# Shaping a minibinder against a Deinococcus DUF5946 protein

The target is a DUF5946 family protein from Deinococcus terrestris. Its site spans helices and loops, mixing aromatic and aliphatic surfaces with polar and charged groups.

Target sequence: MTPACPGCGLKLAHVDGIAPENYAASPACWATYGELTAYNMQRADPGFLHQLAVDAYAAQHDGPSSKAIATAFGLIGLYLTFEQGFNGREVQHAHAVLAGSRHDWPRLAAPPSRGAMTVADVMAALEGDERDDRLREWARQVWLAWSEQHAIVAGWLPDPQRLKRPSRWGPAHS

Starting minibinder, 65 residues: SIKKVLEKNPYYEEAEKKAKEKAKNMTSEQIEAYGDSPGMRELFEGYSEKEIATLILLIFFPPLL

Folding the sequences together gives this model.
């Protein structure tokens, strides 16, 4: 019997490897996410889809040993992507600004199911545009699974569009 | 390269400085957990353990630095 990943339910046989302590993830799920990470870094897409994968994975694999800030920032990234139209570089910028202003983030109650798709569904797609679309759909399903927390996440960001543009000039930008 | 992808972050120099400092607190066991998969091992080929710890933070946790 192959145990299900505690975060996403993925069932894959795994013989080697370990998963980071701070994710509720099976070693097989983590290894698959590692393959996705390596793929995205090699693809080097202009919108930086890796950021979306990081945010979806953190939200999908929230568990008792996870840091509250990691899950909170994952949810913020999903919110910015799907509700505010940010790409991964814009989310990366927003995360940097927010991390500089606040360090105490609440732990939100995770839904019992964290989405119908897993990183294995993403890796099953053909490389290129098809995998990009599958990654976006996976992340969207994770965001939808957290629907009971959407209002709280949105409330953390009363003016989200101020965060959209990376600052080329640093904090003193006019 | 992975550095070229990461450097497109407009706050990259600050993030790298913070990541290097925080990487000093990572144990070999923690580093292995993030990097011990076929794809991640290939991605990190040629980097020292200290460099890998910095990359892990830049890849997975840049806004949390």
């Amino acid at each position: 019997m192959t145990p299900a990943c505690p975060g996403c339910g993925l069932k894959l046989a795994h013989v080697d490897g370990i998963a980071p302590e701070n994710y509720a993830a099976s070693p097989a799920c983590w290894a698959t996410y590692g393959e996705l990470t390596a793929y995205n870094m090699q693809r080097a897409d202009p919108g930086f889809l890796h950021q979306l994968a990081v945010d979806a994975y953190a939200a999908q694999h929230d568990g008792p040993s996870s840091k509250a800030i990691a899950t909170a920032f994952g949810l913020i990234g999903l919110y910015l992507t799907f509700e505010q139209g940010f790409n991964g570089r814009e989310v990366q910028h927003a995360h940097a600004v927010l991390a500089g202003s606040r360090h105490d983030w609440p732990r939100l109650a995770a839904p019992p199911s964290r989405g119908a798709m897993t990183v294995a569904d993403v890796m099953a797609a053909l490389e290129g545009d098809e995998r990009d679309d599958r990654l976006r759909e996976w992340a969207r399903q994770v965001w939808l699974a957290w629907s009971e927390q959407h209002a709280i996440v949105a409330g953390w960001l009363p003016d989200p569009q101020r965060l959209k543009r990376p600052s080329r000039w640093g904090p003193a930008h006019s | 390269s992975i550095k070229k992808v990461l450097e497109k972050n407009p706050y990259y120099e600050e993030a790298e400085k913070k990541a290097k400092e925080k990487a000093k607190n990572m144990t070999s066991e923690q580093i292995e957990a993030y990097g011990d998969s076929p794809g991640m091992r290939e991605l990190f080929e040629g980097y020292s353990e200290k460099e890998i710890a910095t990359l892990i933070l830049l890849i997975f946790f840049p806004p949390l630095l």

Every structure and change in binding described here is a computer prediction, with no laboratory measurement behind it. Each mutant is made from the best design so far, the parent sequence, and its replacements carry forward only if it improves on that parent.

## S37R

Problem: Is the S37R mutant a better binder than the starting sequence?

Solution: No, it is predicted to be far poorer. The small loop serine grazes target A31, G34 and E35. Arginine reaches further, hydrogen bonding to the target backbone at D16 and I18, but binder G39 loses its backbone bond to target E35. The longer side chain may unsettle its neighbours.

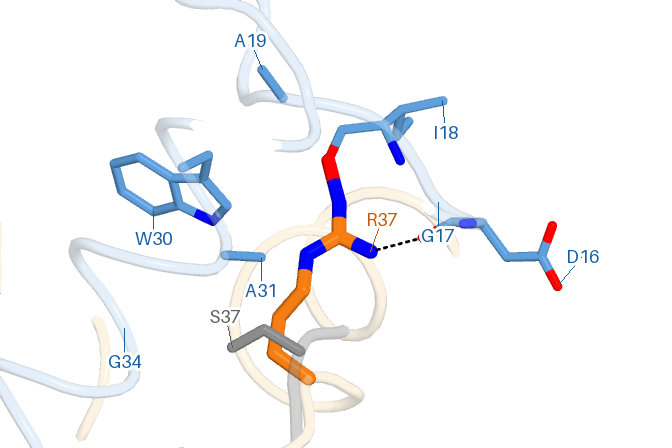
S37R, with the old side chain gray, the new one orange, and target residues including D16, I18 and W30 blue. Each close-up shows one of several predicted models, with close polar atoms joined by dashes; the text counts only contacts that most of the models share.

## Y11L and E29M

Problem: How do Y11L and E29M alter recognition of the target?

Solution: Predicted recognition worsens greatly. Binder loop residue Y11 rests against target H93 and A96, while binder E29 in helix 3 skims target I18. Neither replacement holds a contact, and the binder shifts. Losing the ring may matter, but the two effects cannot be separated.

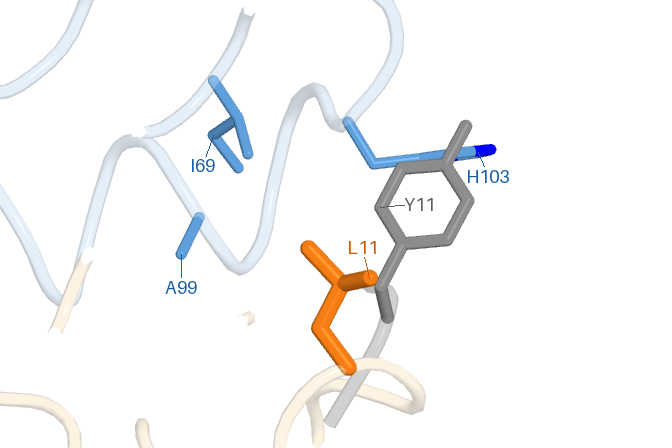
Y11L near target I69, A99 and H103, with the old binder overlaid on the new pose.

## G39F

Problem: Does G39F bind more tightly than the parent sequence?

Solution: No, modelled binding is much weaker. Glycine in binder helix 4 makes a backbone hydrogen bond to target E35, whereas phenylalanine merely leans against that glutamate. Bulk probably prevents a close approach, despite a new bond from binder N9 to target Q92.

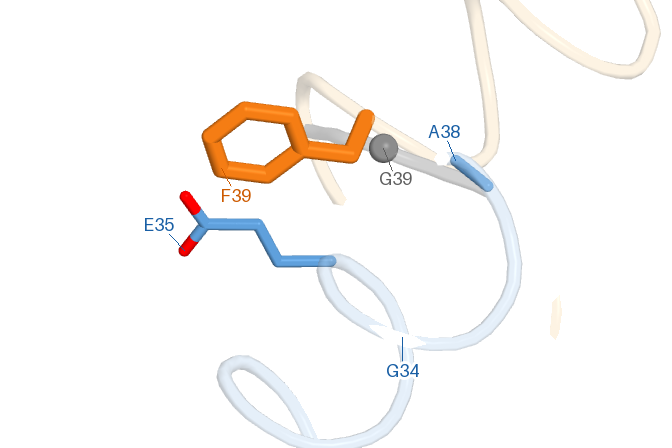
G39F beside target G34, E35 and A38.

## L6R

Problem: Does L6R make a better binder?

Solution: No, a far poorer one is predicted. Leucine in helix 1 only brushes target M41, and arginine finds no lasting partner. The binder moves, its V5 losing target A44 and R89 and its N9 losing target Q92. Leucine may therefore help position the helix.

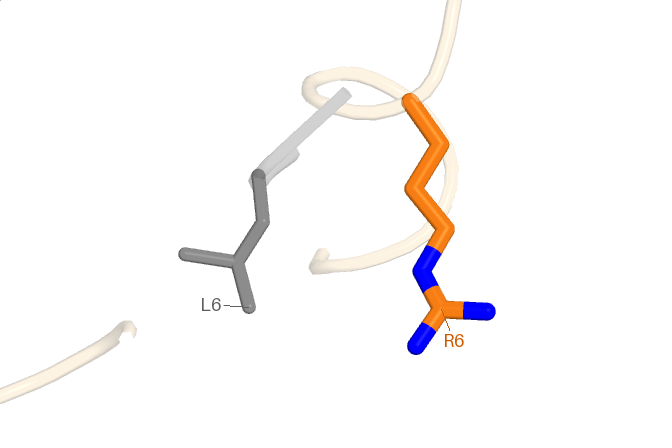
L6R, with the old binder overlaid on the new pose and no target residue near enough to draw.

## L6M and F60T

Problem: What do L6M and F60T do to recognition?

Solution: It deteriorates sharply in the prediction, with no reliable placement of the binder. In the parent, L6 hardly meets the target, but F60 in helix 5 nestles against target W30, Y33 and T37. Small, polar threonine probably cannot fill that aromatic patch, though L6M may contribute.

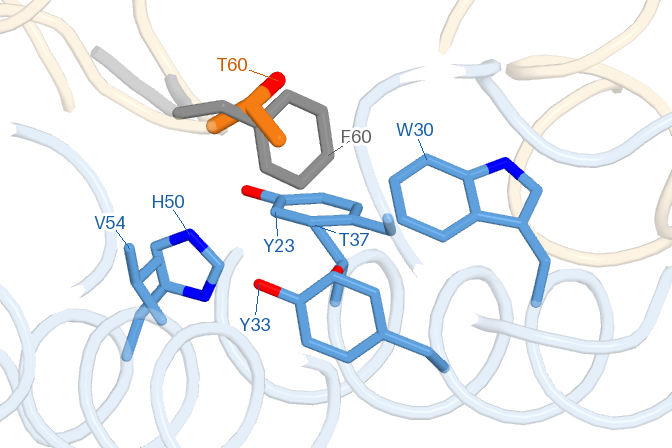
F60T among target W30, Y33 and T37.

## I2K and I59D

Problem: Is binding tighter with I2K and I59D?

Solution: No, it is expected to be much weaker, and the pose is uncertain. Binder I2 grazes target M41, while binder I59 lies against target M41 and H50, with a backbone hydrogen bond to the latter. Both replacements bring charge towards a methionine, plausibly a poor match.

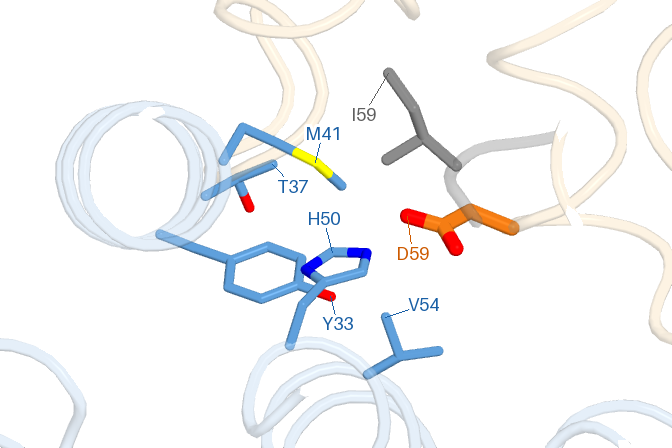
I59D overlaid on the earlier pose, near target M41, H50 and V54.

## K8E and F61S

Problem: Is the mutant with K8E and F61S a better binder?

Solution: Yes, it is predicted to be better, and it becomes the parent sequence. Lysine in helix 1 scarcely reaches the like-charged target R89, whereas glutamate forms a salt bridge with it. Serine gives up the loop phenylalanine's contact with target Y23, and binder L65 gains target I69. Charge pairing is the likeliest explanation, though it is not tested alone.

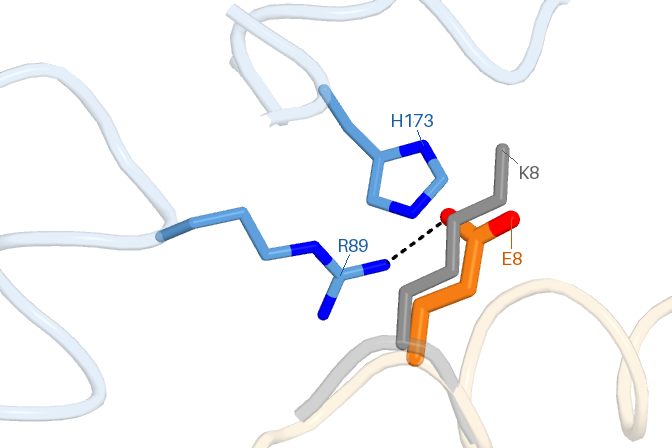
K8E beside target R89 and H173.

## D36I

Problem: How does D36I change recognition?

Solution: Computed recognition improves, and D36I joins the parent sequence. Aspartate in helix 3 skims target G17 and I18, while isoleucine settles against target P27, W30 and A31. This nonpolar packing seems to outweigh the contacts lost by binder A33 and I59. Binder S37 also gains target G34.

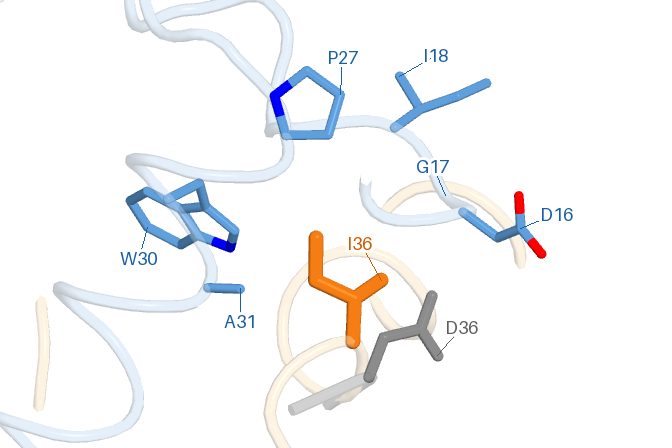
D36I among target G17, I18, P27, W30 and A31.

## V5P, Y34K and L65F

Problem: Do V5P, Y34K and L65F tighten binding?

Solution: No, predicted binding is far weaker. Proline, often disruptive in helices, keeps valine's contacts with target M41 and R89 but loses A44 and F48. Lysine surrenders tyrosine's packing against target P20 and W30, and the terminal phenylalanine leaves target I69. Any of these losses could matter.

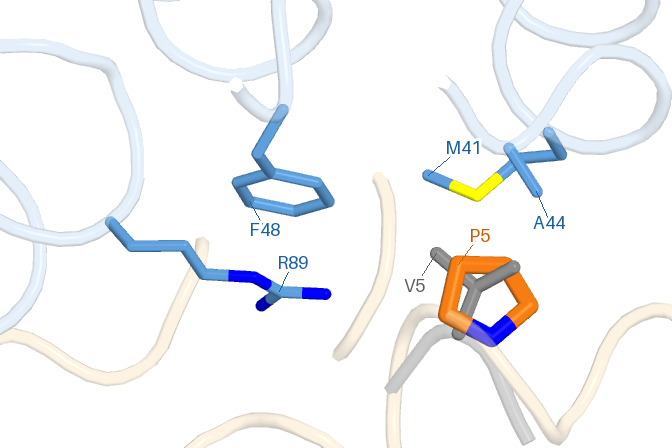
V5P beside target M41, A44, F48 and R89.

## V5M, E8N and L64P

Problem: Do V5M, E8N and L64P yield a better binder?

Solution: No, the prediction is much poorer and offers no trustworthy pose. Neutral asparagine cannot keep the salt bridge to target R89, and methionine may crowd valine's niche at target M41, A44 and F48. Binder L64 has little contact to lose, though proline could reshape its loop.

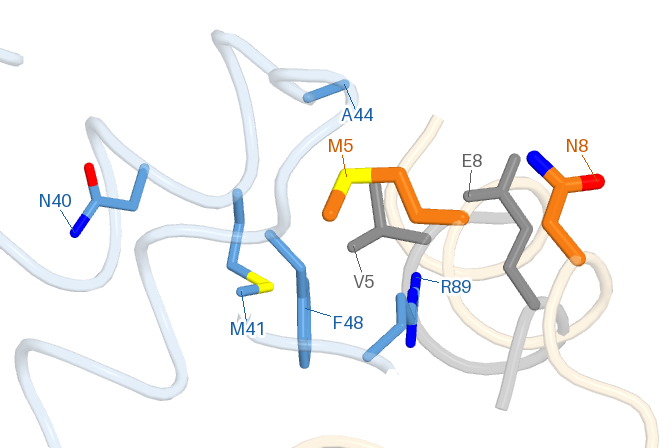
V5M and E8N near target M41, A44, F48 and R89.

## Y11D, S61Y and L64Y

Problem: How does recognition respond to Y11D, S61Y and L64Y?

Solution: It is predicted to improve, and all three loop replacements enter the parent sequence. Aspartate keeps the hydrogen bond to target H93 and contact with A96, losing P171. Binder Y61, where serine was unengaged, hydrogen bonds to target N22 and rests on Y23. Binder Y64 meets target F73 and H95, where leucine only grazed A96 and A99. Aromatic packing plausibly helps, but the credit is shared.

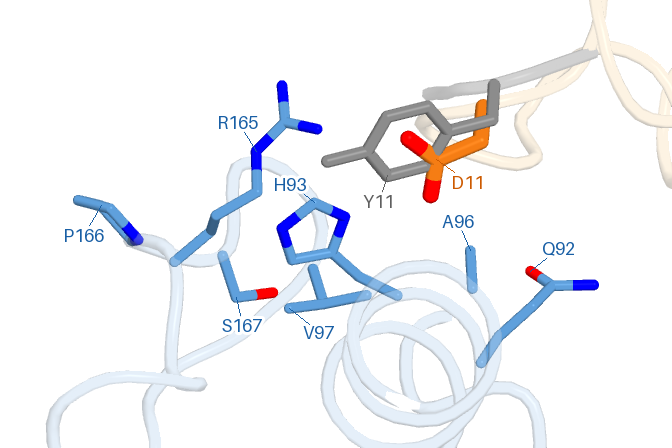
Y11D near target Q92, H93 and A96.

## I36N and M40E

Problem: Does the mutant with I36N and M40E bind more tightly?

Solution: No, computed binding is much weaker, without a dependable pose. In the parent, I36 now covers target G17, I18 and A31, and binder M40 in helix 4 covers target G34, T37 and A38. Polar replacements probably shed water at a cost these surfaces cannot repay.

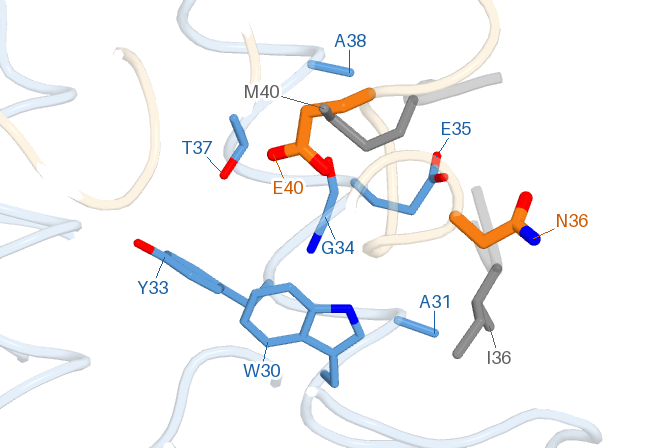
I36N and M40E overlaid on the earlier pose, near target A31, G34, T37 and A38.

## L43I and L65I

Problem: Do L43I and L65I make a better binder?

Solution: No, mutant and parent are predicted to be on par, so the parent stays. Isoleucine in helix 4 preserves leucine's contacts with target A38 and M41. The binder's tail lets go of target I69 and H95, while its P10 gains target R165, perhaps in compensation.

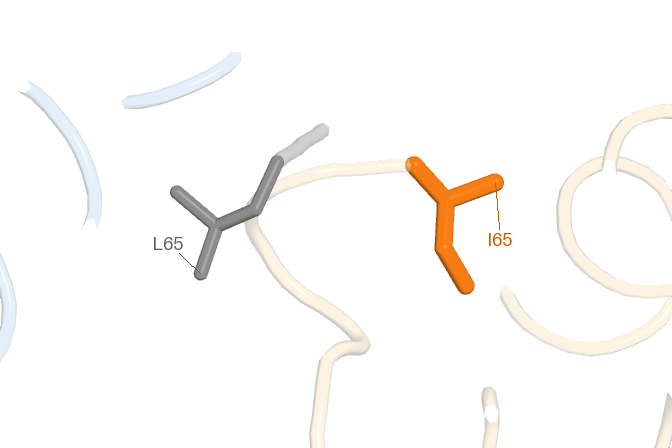
L65I, with the old binder overlaid on the new pose and no target residue near enough to draw.

## N9T, Y34F and M40N

Problem: How do N9T, Y34F and M40N affect recognition?

Solution: Modelled recognition worsens greatly. Threonine loosens the contact with target Q92. Phenylalanine, lacking tyrosine's hydroxyl, moves from target P20 and W30 to E21, and binder A33 loses both those partners too. Asparagine retains only target G34 from methionine's patch. The damage appears to be spread across the interface.

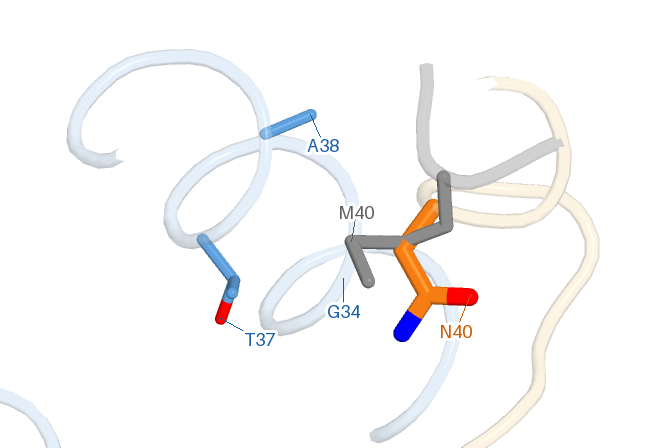
M40N beside target G34, T37 and A38.

## V5A, S37K and I59Y

Problem: Is binding tighter after V5A, S37K and I59Y?

Solution: No, it is predicted to be far weaker, with the placement unresolved. Alanine may underfill valine's niche, and tyrosine may crowd isoleucine's place at target M41. Lysine may not fit where serine now hugs target A31 and G34 and hydrogen bonds to E35.

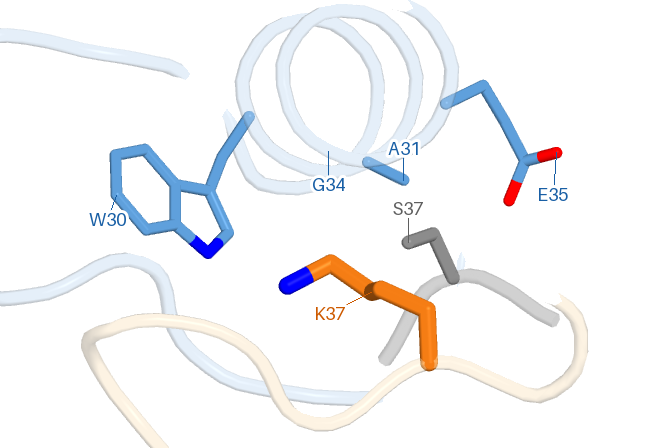
S37K overlaid on the earlier pose, near target A31, G34 and E35.

## A33L and L65N

Problem: Is the binder better with A33L and L65N?

Solution: No, it is expected to be much poorer, and no convincing pose emerges. Binder A33 in helix 3 sits against target P20, with a backbone bond to W30, so leucine may be too large. Asparagine also removes the nonpolar partner of target I69.

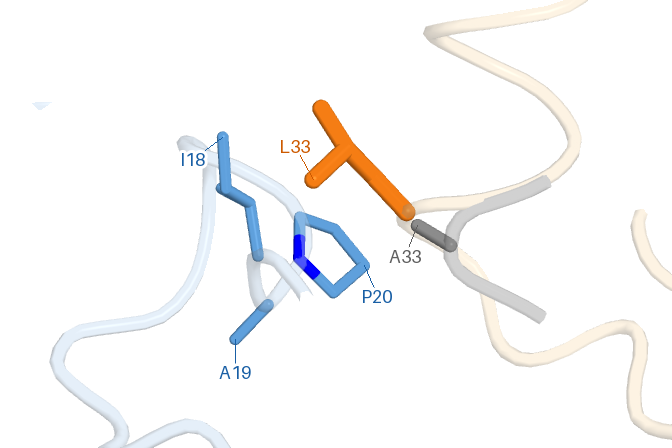
A33L overlaid on the earlier pose, near target I18, A19 and P20.

## D11N, I36M and Y64R

Problem: What happens to recognition with D11N, I36M and Y64R?

Solution: Predicted recognition falls steeply. Asparagine loses target H93 and A96, methionine leaves isoleucine's patch to graze target Y23, and arginine abandons target F73 and H95. Because the whole binder shifts, the contacts cannot identify the cause.

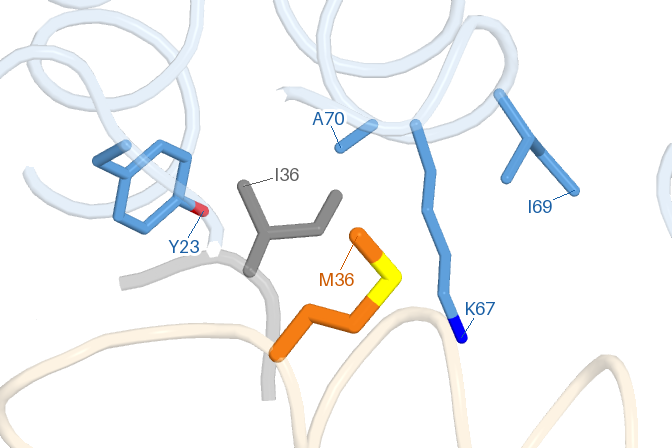
I36M near target Y23, K67 and I69, with the old binder overlaid on the new pose.

## What the target wants

The best design carries K8E, Y11D, D36I, F61Y and L64Y. It is predicted to bind far better than the start, with a confidently modelled interface.

Final sequence: SIKKVLEENPDYEEAEKKAKEKAKNMTSEQIEAYGISPGMRELFEGYSEKEIATLILLIFYPPYL

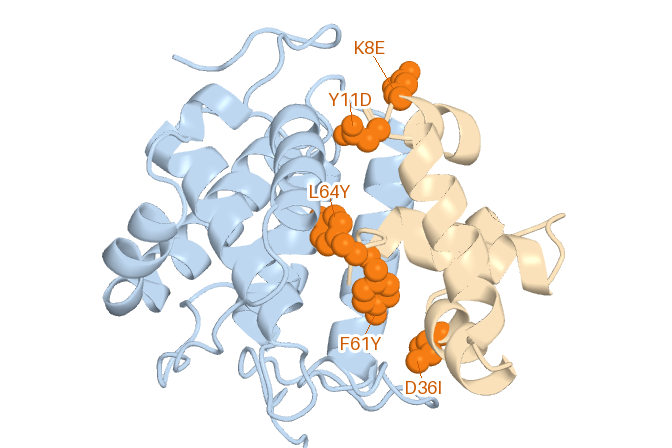
The final complex, with the target pale blue, the binder pale orange and side chains that differ from the start as orange spheres.

The predictions favor a nonpolar centre, with binder I36, M40, L43, I59 and F60 along the target helix from W30 to M41, and binder V5 against target A44 and F48. Around it, they favor tyrosines at binder positions 34, 61 and 64, facing target W30, Y23 and F73 respectively. They also favor an acid at binder position 8 for target R89, and a hydrogen-bonding side chain at 11 for target H93.

The predicted preference is for small residues at binder positions 33, 37 and 39, and against charge at 6, 40 or 59 or loss of the ring at 60. Only S37R, G39F, L6R and D36I are tested alone, so the other lessons are more tentative.